Q: The target is a putative phage related protein from Selenomonas ruminantium.

Target sequence: MQYQNRWHREHRRVNLKPVHDRIRQLRLGLMLHSYIYYKLGKSIISDAKWDDRARELVRLQKKFPSVAKKVRFAKLYQDFDGSTGFHLAGEVDAAMIRKAHFLLAIEKEFSK

Starting binder, a nanobody numbered sequentially along its chain: EVQLVESGGGLVQTGDSLRLSCAASGSLSDVREEAWFRQAPGKQRELVARVRKSGRLYYADFAKVRFTISRDTAKQTVYLQMSSLRPEDTAVYYCAVAAGGEEYWGQGTQVTVSS

Here is the predicted structure of the unmutated complex.
Amino acid sequence: MQYQNRWHREHRRVNLKPVHDRIRQLRLGLMLHSYIYYKLGKSIISDAKWDDRARELVRLQKKFPSVAKKVRFAKLYQDFDGSTGFHLAGEVDAAMIRKAHFLLAIEKEFSK
Amino acid sequence: EVQLVESGGGLVQTGDSLRLSCAASGSLSDVREEAWFRQAPGKQRELVARVRKSGRLYYADFAKVRFTISRDTAKQTVYLQMSSLRPEDTAVYYCAVAAGGEEYWGQGTQVTVSS
């Protein structure tokens, strides 16, 4: 009886890669757009869209805490409650900075 | 160097109201966010409320009904109106401002709510 439940758990192993990838995408995006907003004084996405993504990340981290601990920047987002991104803006790396400027250049071109 | 100065704290009783103020000592350029945080003894600092340049608000769950953040941009002053105060609101209250790529913090004002 117990061994059949264990067998079904192992065979019904949930694919958590989409959750892992979404948490990663949200973390990187929130950091990127926080850098653009707080450090560069620009805005590509609305405040409402930033807040929606922040709330989604908070919900996913609560629902899948073991996955959240394994995704890049876990320590930075450990106490993240979605209220502000100011502390995120200083944690961007060189690749994110290049991407921020790239996105701003594209945004400026399409806003003509 | 710009400094933030909080005022309006004090000792009050359960059910009282207080209005906290935070004024900048000089000009801030490109204000992106103004916020109030609080820290009770032995606890981590926590956000109470913040307002972005667009006017978009955020309140912590404990503050949504009882507290109101507002600002006077001409005076470079941010306010926190606190109503129906409870002993668990006892903390040092800090204002913070993100402007010109920098983060500014006040020294804090003590709010003590007795039973």
């Amino acid at each position: 009886m117990q061994y059949q439940n264990r067998w079904h758990r192992e065979h019904r192993r949930v694919n958590l890669k989409p959750v892992h990838d979404r948490i990663r995408q949200l973390r990187l995006g929130l950091m990127l757009h926080s850098y653009i907003y707080y450090k560069l004084g620009k805005s590509i996405i609305s405040d409402a869209k930033w807040d929606d993504r922040a709330r989604e990340l908070v919900r996913l981290q609560k629902k899948f805490p073991s996955v959240a601990k394994k995704v890049r920047f876990a320590k930075l987002y450990q106490d993240f409650d979605g209220s502000t991104g100011f502390h995120l803006a200083g944690e961007v790396d060189a690749a994110m900075i290049r991407k921020a400027h790239f996105l701003l250049a594209i945004e400026k071109e399409f806003s003509k | 160097e710009v400094q933030l100065v909080e005022s309006g704290g004090g000792l009050v009783q359960t059910g009282d109201s207080l209005r906290l103020s935070c004024a900048a000592s000089g000009s801030l350029s490109d204000v992106r966010e103004e916020a109030w945080f609080r820290q009770a003894p032995g606890k981590q600092r926590e956000l109470v409320a913040r307002v972005r340049k667009s006017g978009r608000l955020y309140y912590a769950d404990f503050a949504k009904v009882r507290f109101t953040i507002s600002r006077d941009t001409a005076k470079q002053t941010v306010y926190l109106q606190m109503s129906s105060l409870r002993p668990e609101d006892t903390a040092v209250y800090y204002c913070a401002v993100a402007a010109g790529g920098e983060e500014y913090w006040g020294q804090g004002t003590q709010v003590t709510v007795s039973s």

A: Every structure and every effect on binding described here comes from computation, not experiment.

Q: Does the binder's E33N+S54K variant enhance binding to the target?

A: No, it is predicted to reduce binding sharply. In the starting binder, E33 in CDR1 hydrogen bonds to target Y38 and T84, and S54 in CDR2 hydrogen bonds to target D47. The variant has no reliable bound structure. Asparagine may be too short and lysine too long to keep those bonds, but their effects cannot be separated. The starting design remains the template, on which new variants are built.

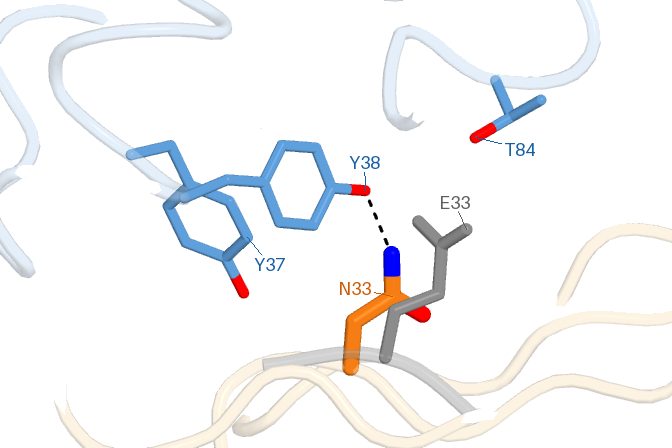
E33N near target Y37, Y38 and T84, with the old side chain gray, the new one orange and target residues blue. In every panel, a dashed line is a polar contact in that particular model; a bond that most other predictions lack is treated as absent in the text.

Q: Would the R52W variant be a stronger or a weaker candidate?

A: Weaker, the prediction suggests. Binder R52, in CDR2, rests against target D47 and forms a salt bridge with D51. Tryptophan lies against target D47, W50 and D51 and hydrogen bonds to Y38. In this template, those contacts apparently do not repay the loss of a positive charge beside two aspartates.

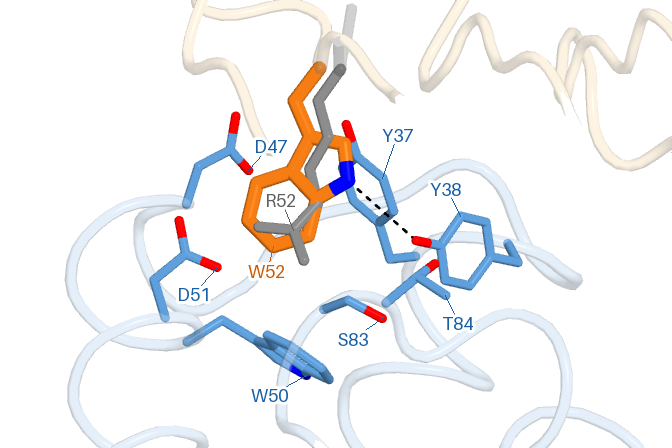
R52W among target residues including Y38, D47, W50 and D51.

Q: In which direction does R52D push binding?

A: Steeply downward in the prediction, with no dependable placement on the target. Aspartate puts a negative charge where arginine pairs with target D51, so repulsion from that acidic patch is a likely cause.

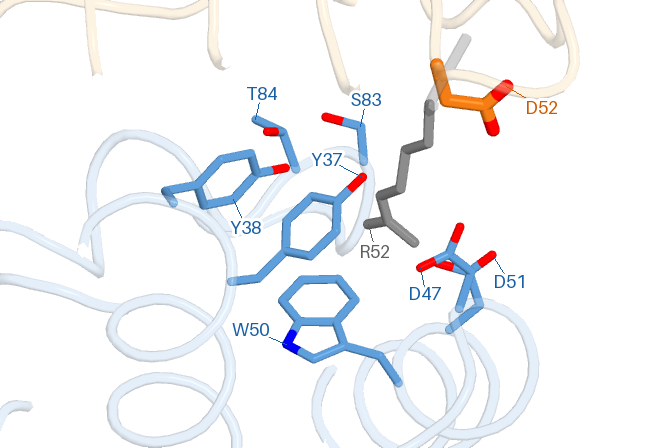
R52D with nearby target residues, including D47, W50 and D51.

Q: Does E103Q disrupt the binder's association with the target?

A: No, association is predicted to improve. Binder E103, in CDR3, lies against target F86. Glutamine keeps that contact and adds a hydrogen bond to the F86 backbone, plausibly because an amide can donate one and a carboxylate cannot. Binder L47, R52 and A96 also gain contact with target T84, Y37 and F86, respectively. E103Q joins the template.

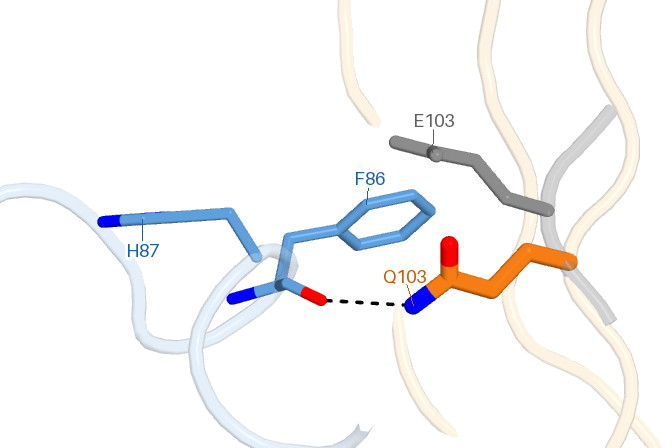
E103Q beside target F86 and H87.

Q: Does R50I+G101D enhance binding?

A: No, predicted binding falls greatly, and no clear binding arrangement emerges. Binder R50, in CDR2, forms a salt bridge with target D51 and a hydrogen bond to the S83 backbone, and isoleucine's side chain can make neither. Binder G101, in CDR3, grazes target Y38 and K39, where aspartate may not fit. Either mutation could be responsible.

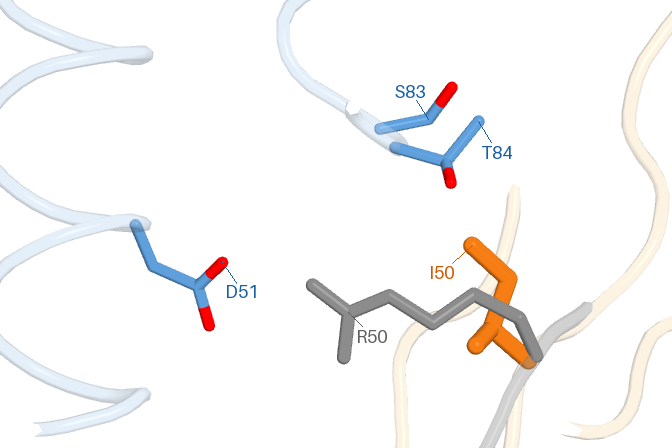
R50I near target D51, S83 and T84, with the variant laid onto the template's pose.

Q: Would G100N make a stronger or a weaker candidate?

A: Weaker, by the prediction. Neither glycine nor asparagine at this CDR3 position keeps in contact with the target, though binder R52 loses its contact with target Y37. The local contacts offer no explanation; perhaps the loop needs glycine's flexibility.

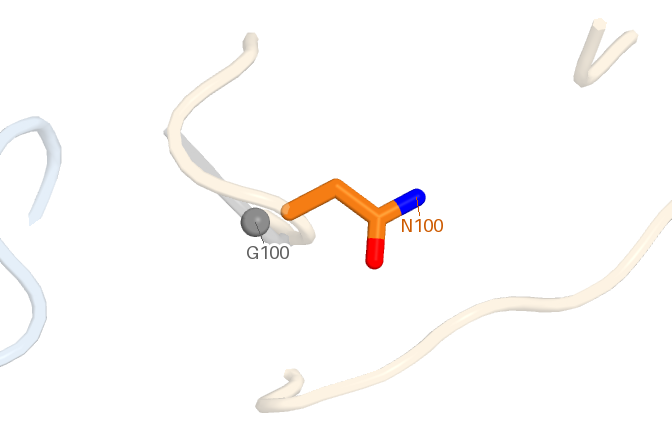
G100N, with no target residue close enough to be drawn.

Q: Which way does A98V+G101W push binding?

A: Far downward, as modelled. In the template's CDR3, A98 nestles against target Y38 and F86, and G101 skims target Y38 and K39. Both mutations add bulk, and the variant cannot be placed with confidence. Crowding is plausible, but this pair does not show where.

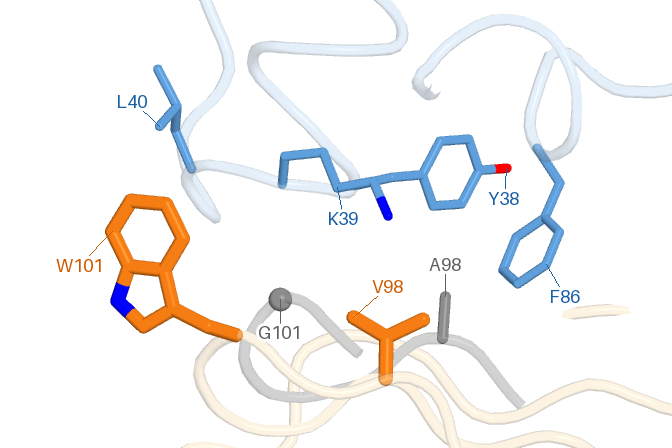
A98V+G101W near target Y38, K39, L40 and F86.

Q: Does V97W+Q103L disrupt association?

A: Yes, it is predicted to. In CDR3, V97 brushes target F86, while tryptophan finds no lasting contact. Leucine at binder position 103 still meets F86 but cannot make glutamine's hydrogen bond. Binder A96 and W105 also lose contact with F86, and L47 with target T84, although binder G101 gains a backbone hydrogen bond to target K39. A poorer fit around F86 may be the cost, from either mutation or both.

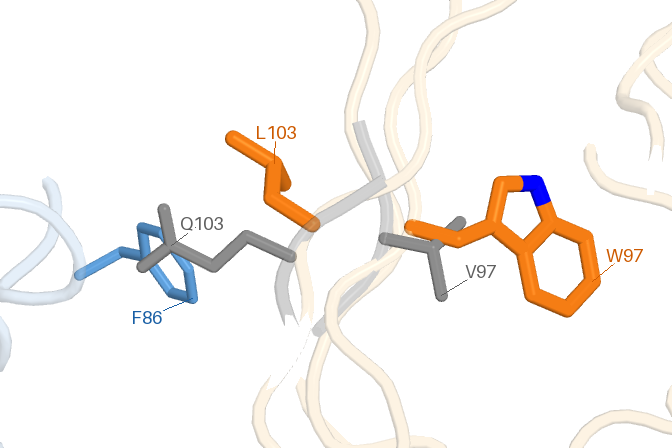
V97W+Q103L beside target F86.

Q: Does D30Y enhance binding?

A: No, it greatly reduces predicted binding. Binder D30, in CDR1, only just reaches target G41, whereas tyrosine settles against it. Closer contact brings no benefit here, and the contacts do not account for the drop.

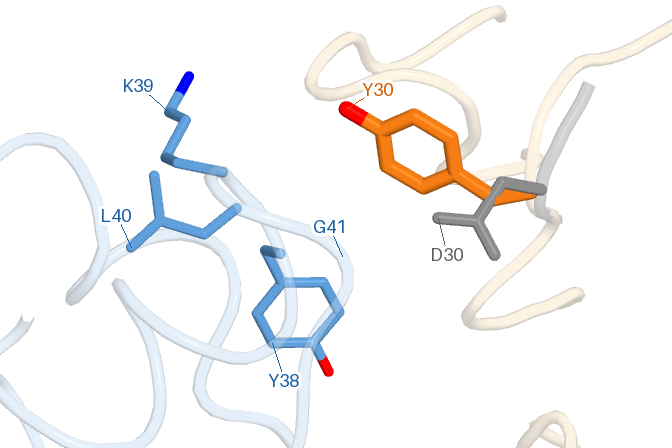
D30Y near target Y38, K39, L40 and G41.

Q: Would G101W alone be a stronger or a weaker candidate?

A: Much weaker in the prediction. Glycine's light contact with target Y38 and K39 gives way to no reliable complex at all, so this mutation is damaging even without A98V. The loop may lack room for a large ring, or need a backbone shape that favors glycine.

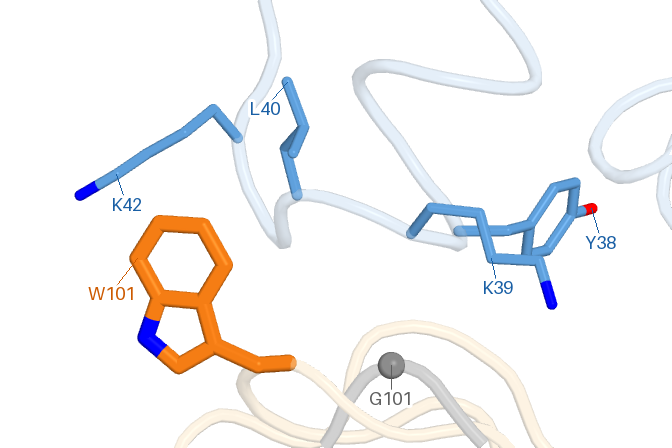
G101W near target Y38, K39, L40 and K42.

Q: In which direction does D30S push binding?

A: Strongly downward, as computed. Serine loses the faint contact with target G41, and binder R52 loses contact with target W50, which hardly explains so large a fall. Since a large and a small replacement both fare badly, aspartate may matter for its charge or for shaping CDR1.

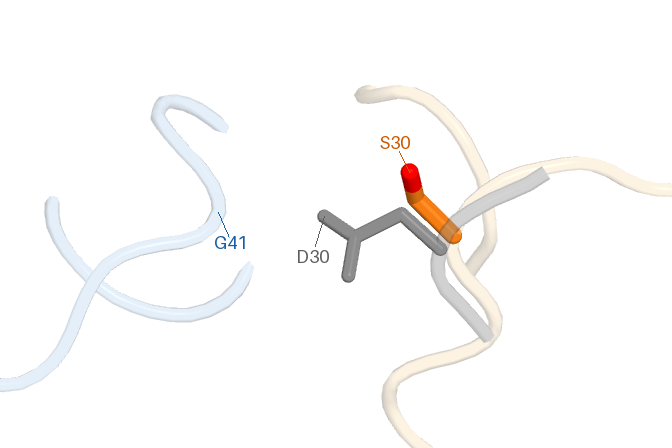
D30S beside target G41.

Q: Does R56Y disrupt association?

A: No, the prediction is that it promotes association. Binder R56, in CDR2, lies along target D47, A48 and D51 and forms a salt bridge with D51, but it also sits near the target's positive R55. Tyrosine covers the same residues and hydrogen bonds to D51, probably keeping the fit while relieving repulsion.

Elsewhere, binder F37 meets target T84, and binder Q44 and R52 gain hydrogen bonds to target D79 and Y38, respectively. Binder E33 loses its bond to target T84, and R52 loses its contact with target W50 and its salt bridge to D51. R56Y joins E103Q in the template.

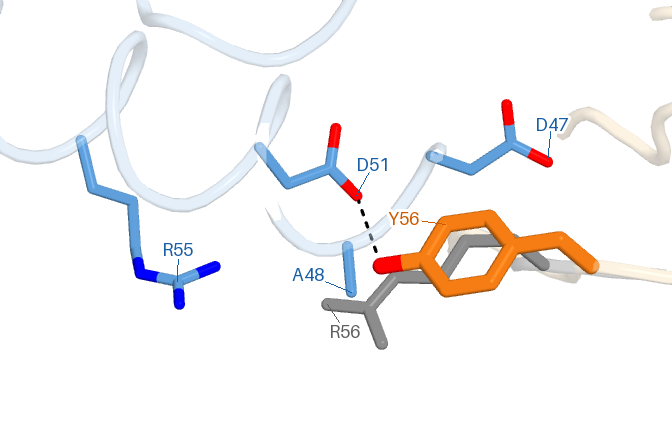
R56Y with target D47, A48, D51 and R55.

Q: Does Y58R enhance binding?

A: No, predicted binding is about unaltered. Binder Y58, in CDR2, rests on target D51 and S83. Arginine instead forms a salt bridge with D51 and a hydrogen bond to the target's G82 backbone, but it approaches target R55, and binder R50 loses its bond to the S83 backbone. Gains and losses seem to cancel, and the template keeps Y58.

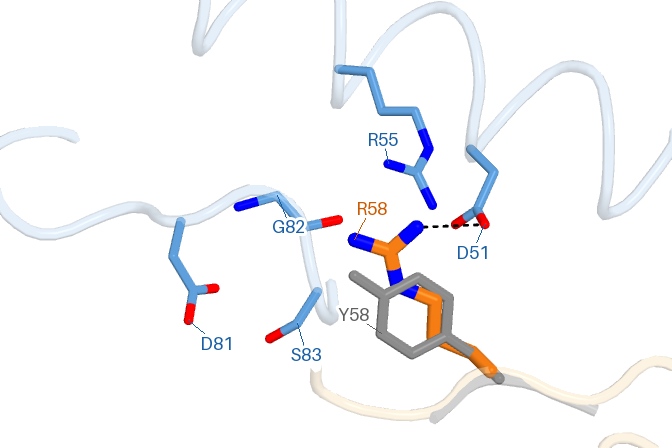
Y58R with target D51, R55, D81, G82 and S83.

Q: Would E33Q be a stronger or a weaker candidate?

A: Weaker, according to the prediction. Glutamine, like glutamate, touches and hydrogen bonds to target Y38, while binder L47 loses contact with target T84. With so little else changed, the negative charge may be what counts, perhaps by making a better acceptor for the tyrosine hydroxyl.

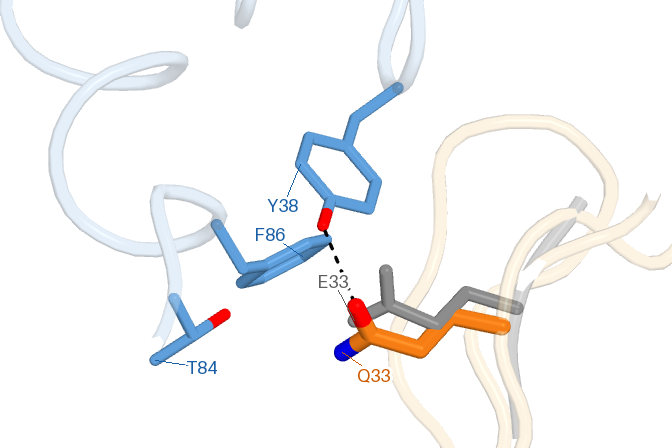
E33Q near target Y38, T84 and F86.

Q: Which way does R32K+R52P push binding?

A: Sharply downward in the prediction, leaving no trustworthy bound structure. Binder R32, in CDR1, lies against target Y37 and G41 and hydrogen bonds with both. In this template, R52 touches target Y37, hydrogen bonds to Y38 and forms a salt bridge with D47. Proline would remove those polar links and could distort CDR2, while lysine only partly mimics arginine. Neither mutation can be singled out.

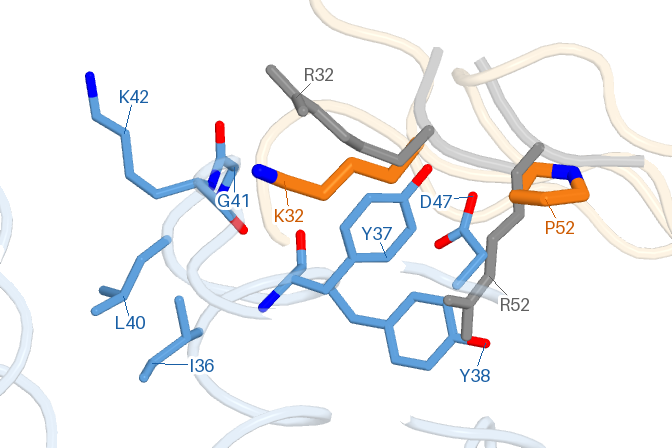
R32K+R52P near target Y37, Y38, G41 and D47, with the variant laid onto the template's pose.

Q: Does E34L+E102Q disrupt association?

A: Yes, modelled association weakens. Binder position 34, in CDR1, has no persistent target contact before or after, and position 102, in CDR3, gains only a glancing one with target Y38. The contacts leave this result unexplained.

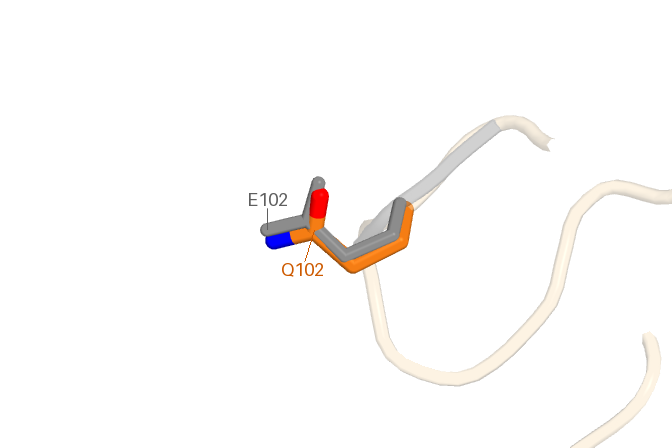
E102Q, with no target residue close enough to be drawn.

Q: Does R52W+Y58R enhance binding?

A: Yes, it is predicted to enhance binding. Binder W52 gives up arginine's salt bridge with target D47, but keeps contact with Y37 and D47, keeps the hydrogen bond to Y38 and adds contact with W50. Binder R58 trades tyrosine's packing for a salt bridge with target D51 and hydrogen bonds to the D81 and G82 backbones, though it sits near target R55. Binder E33 and G101 regain bonds to target T84 and K39, while the framework loses contacts with target T84 and D79.

Alone, R52W hurts the starting design and Y58R is neutral in this template. Possibly R58 supplies the positive charge that position 52 surrenders, freeing tryptophan to pack among the target's aromatic rings, though Y56 and Q103 may also change how it fits. Both mutations enter the template.

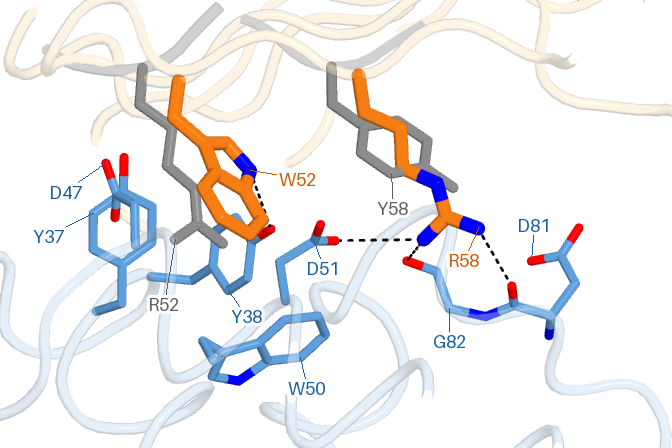
R52W+Y58R with target Y37, Y38, D47, W50, D51, D81 and G82.

Q: Would Y56N be a stronger or a weaker candidate?

A: Far weaker, as predicted. Asparagine keeps the hydrogen bond to target D51 and the contact with D47, but loses tyrosine's packing against A48 and D51. Binder G101 also loses its bond to target K39, and new contacts by binder E33, W52 and R58 do not compensate. The ring's broad surface seems to matter beyond its hydrogen bond.

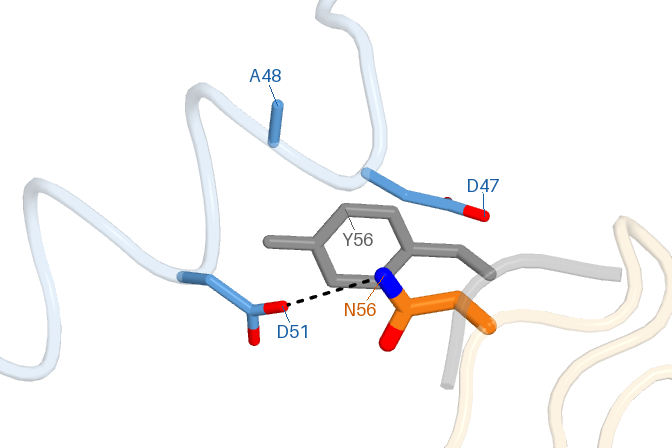
Y56N beside target D47, A48 and D51.

Q: Which design comes out best overall?

A: The one carrying R52W+R56Y+Y58R+E103Q. It is predicted to bind far better than the start, with a confidently modelled interface.

Final sequence: EVQLVESGGGLVQTGDSLRLSCAASGSLSDVREEAWFRQAPGKQRELVARVWKSGYLRYADFAKVRFTISRDTAKQTVYLQMSSLRPEDTAVYYCAVAAGGEQYWGQGTQVTVSS

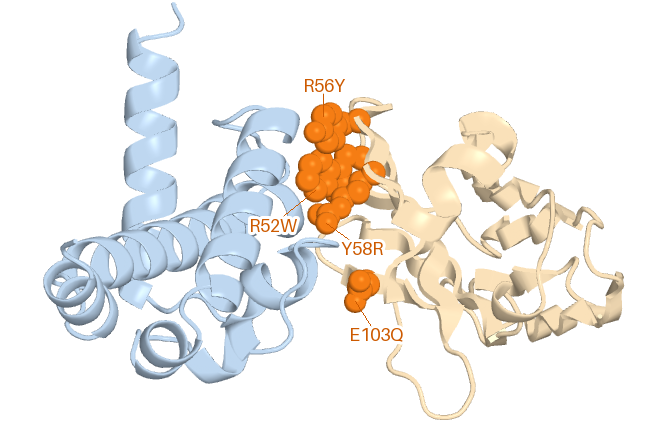
The whole final complex, with the target pale blue, the binder pale orange and side chains that differ from the start as orange spheres.

Q: What does this target want from a binder?

A: The predictions favor a CDR2 that combines aromatic surface with well-placed positive charge. That means tyrosine at binder position 56, over target D47, A48 and D51, and tryptophan at 52, against target Y37 and W50, accompanied by arginine at 58 to pair with D51. Binder R50 and S54 add hydrogen bonds to target S83 and D47, though neither is varied alone.

In CDR1, they favor glutamate at 33 facing target Y38 and T84, and aspartate at 30 despite its scant contact, with R32 retained against target Y37 and G41. In CDR3, they favor neutral, polar glutamine at 103 beside target F86, and glycines at 100 and 101, with the small A98 retained against target Y38 and F86.

They argue against an acid at binder position 52, a short side chain such as asparagine at 56, bulk at 101, and removing the negative charge at 30 or 33.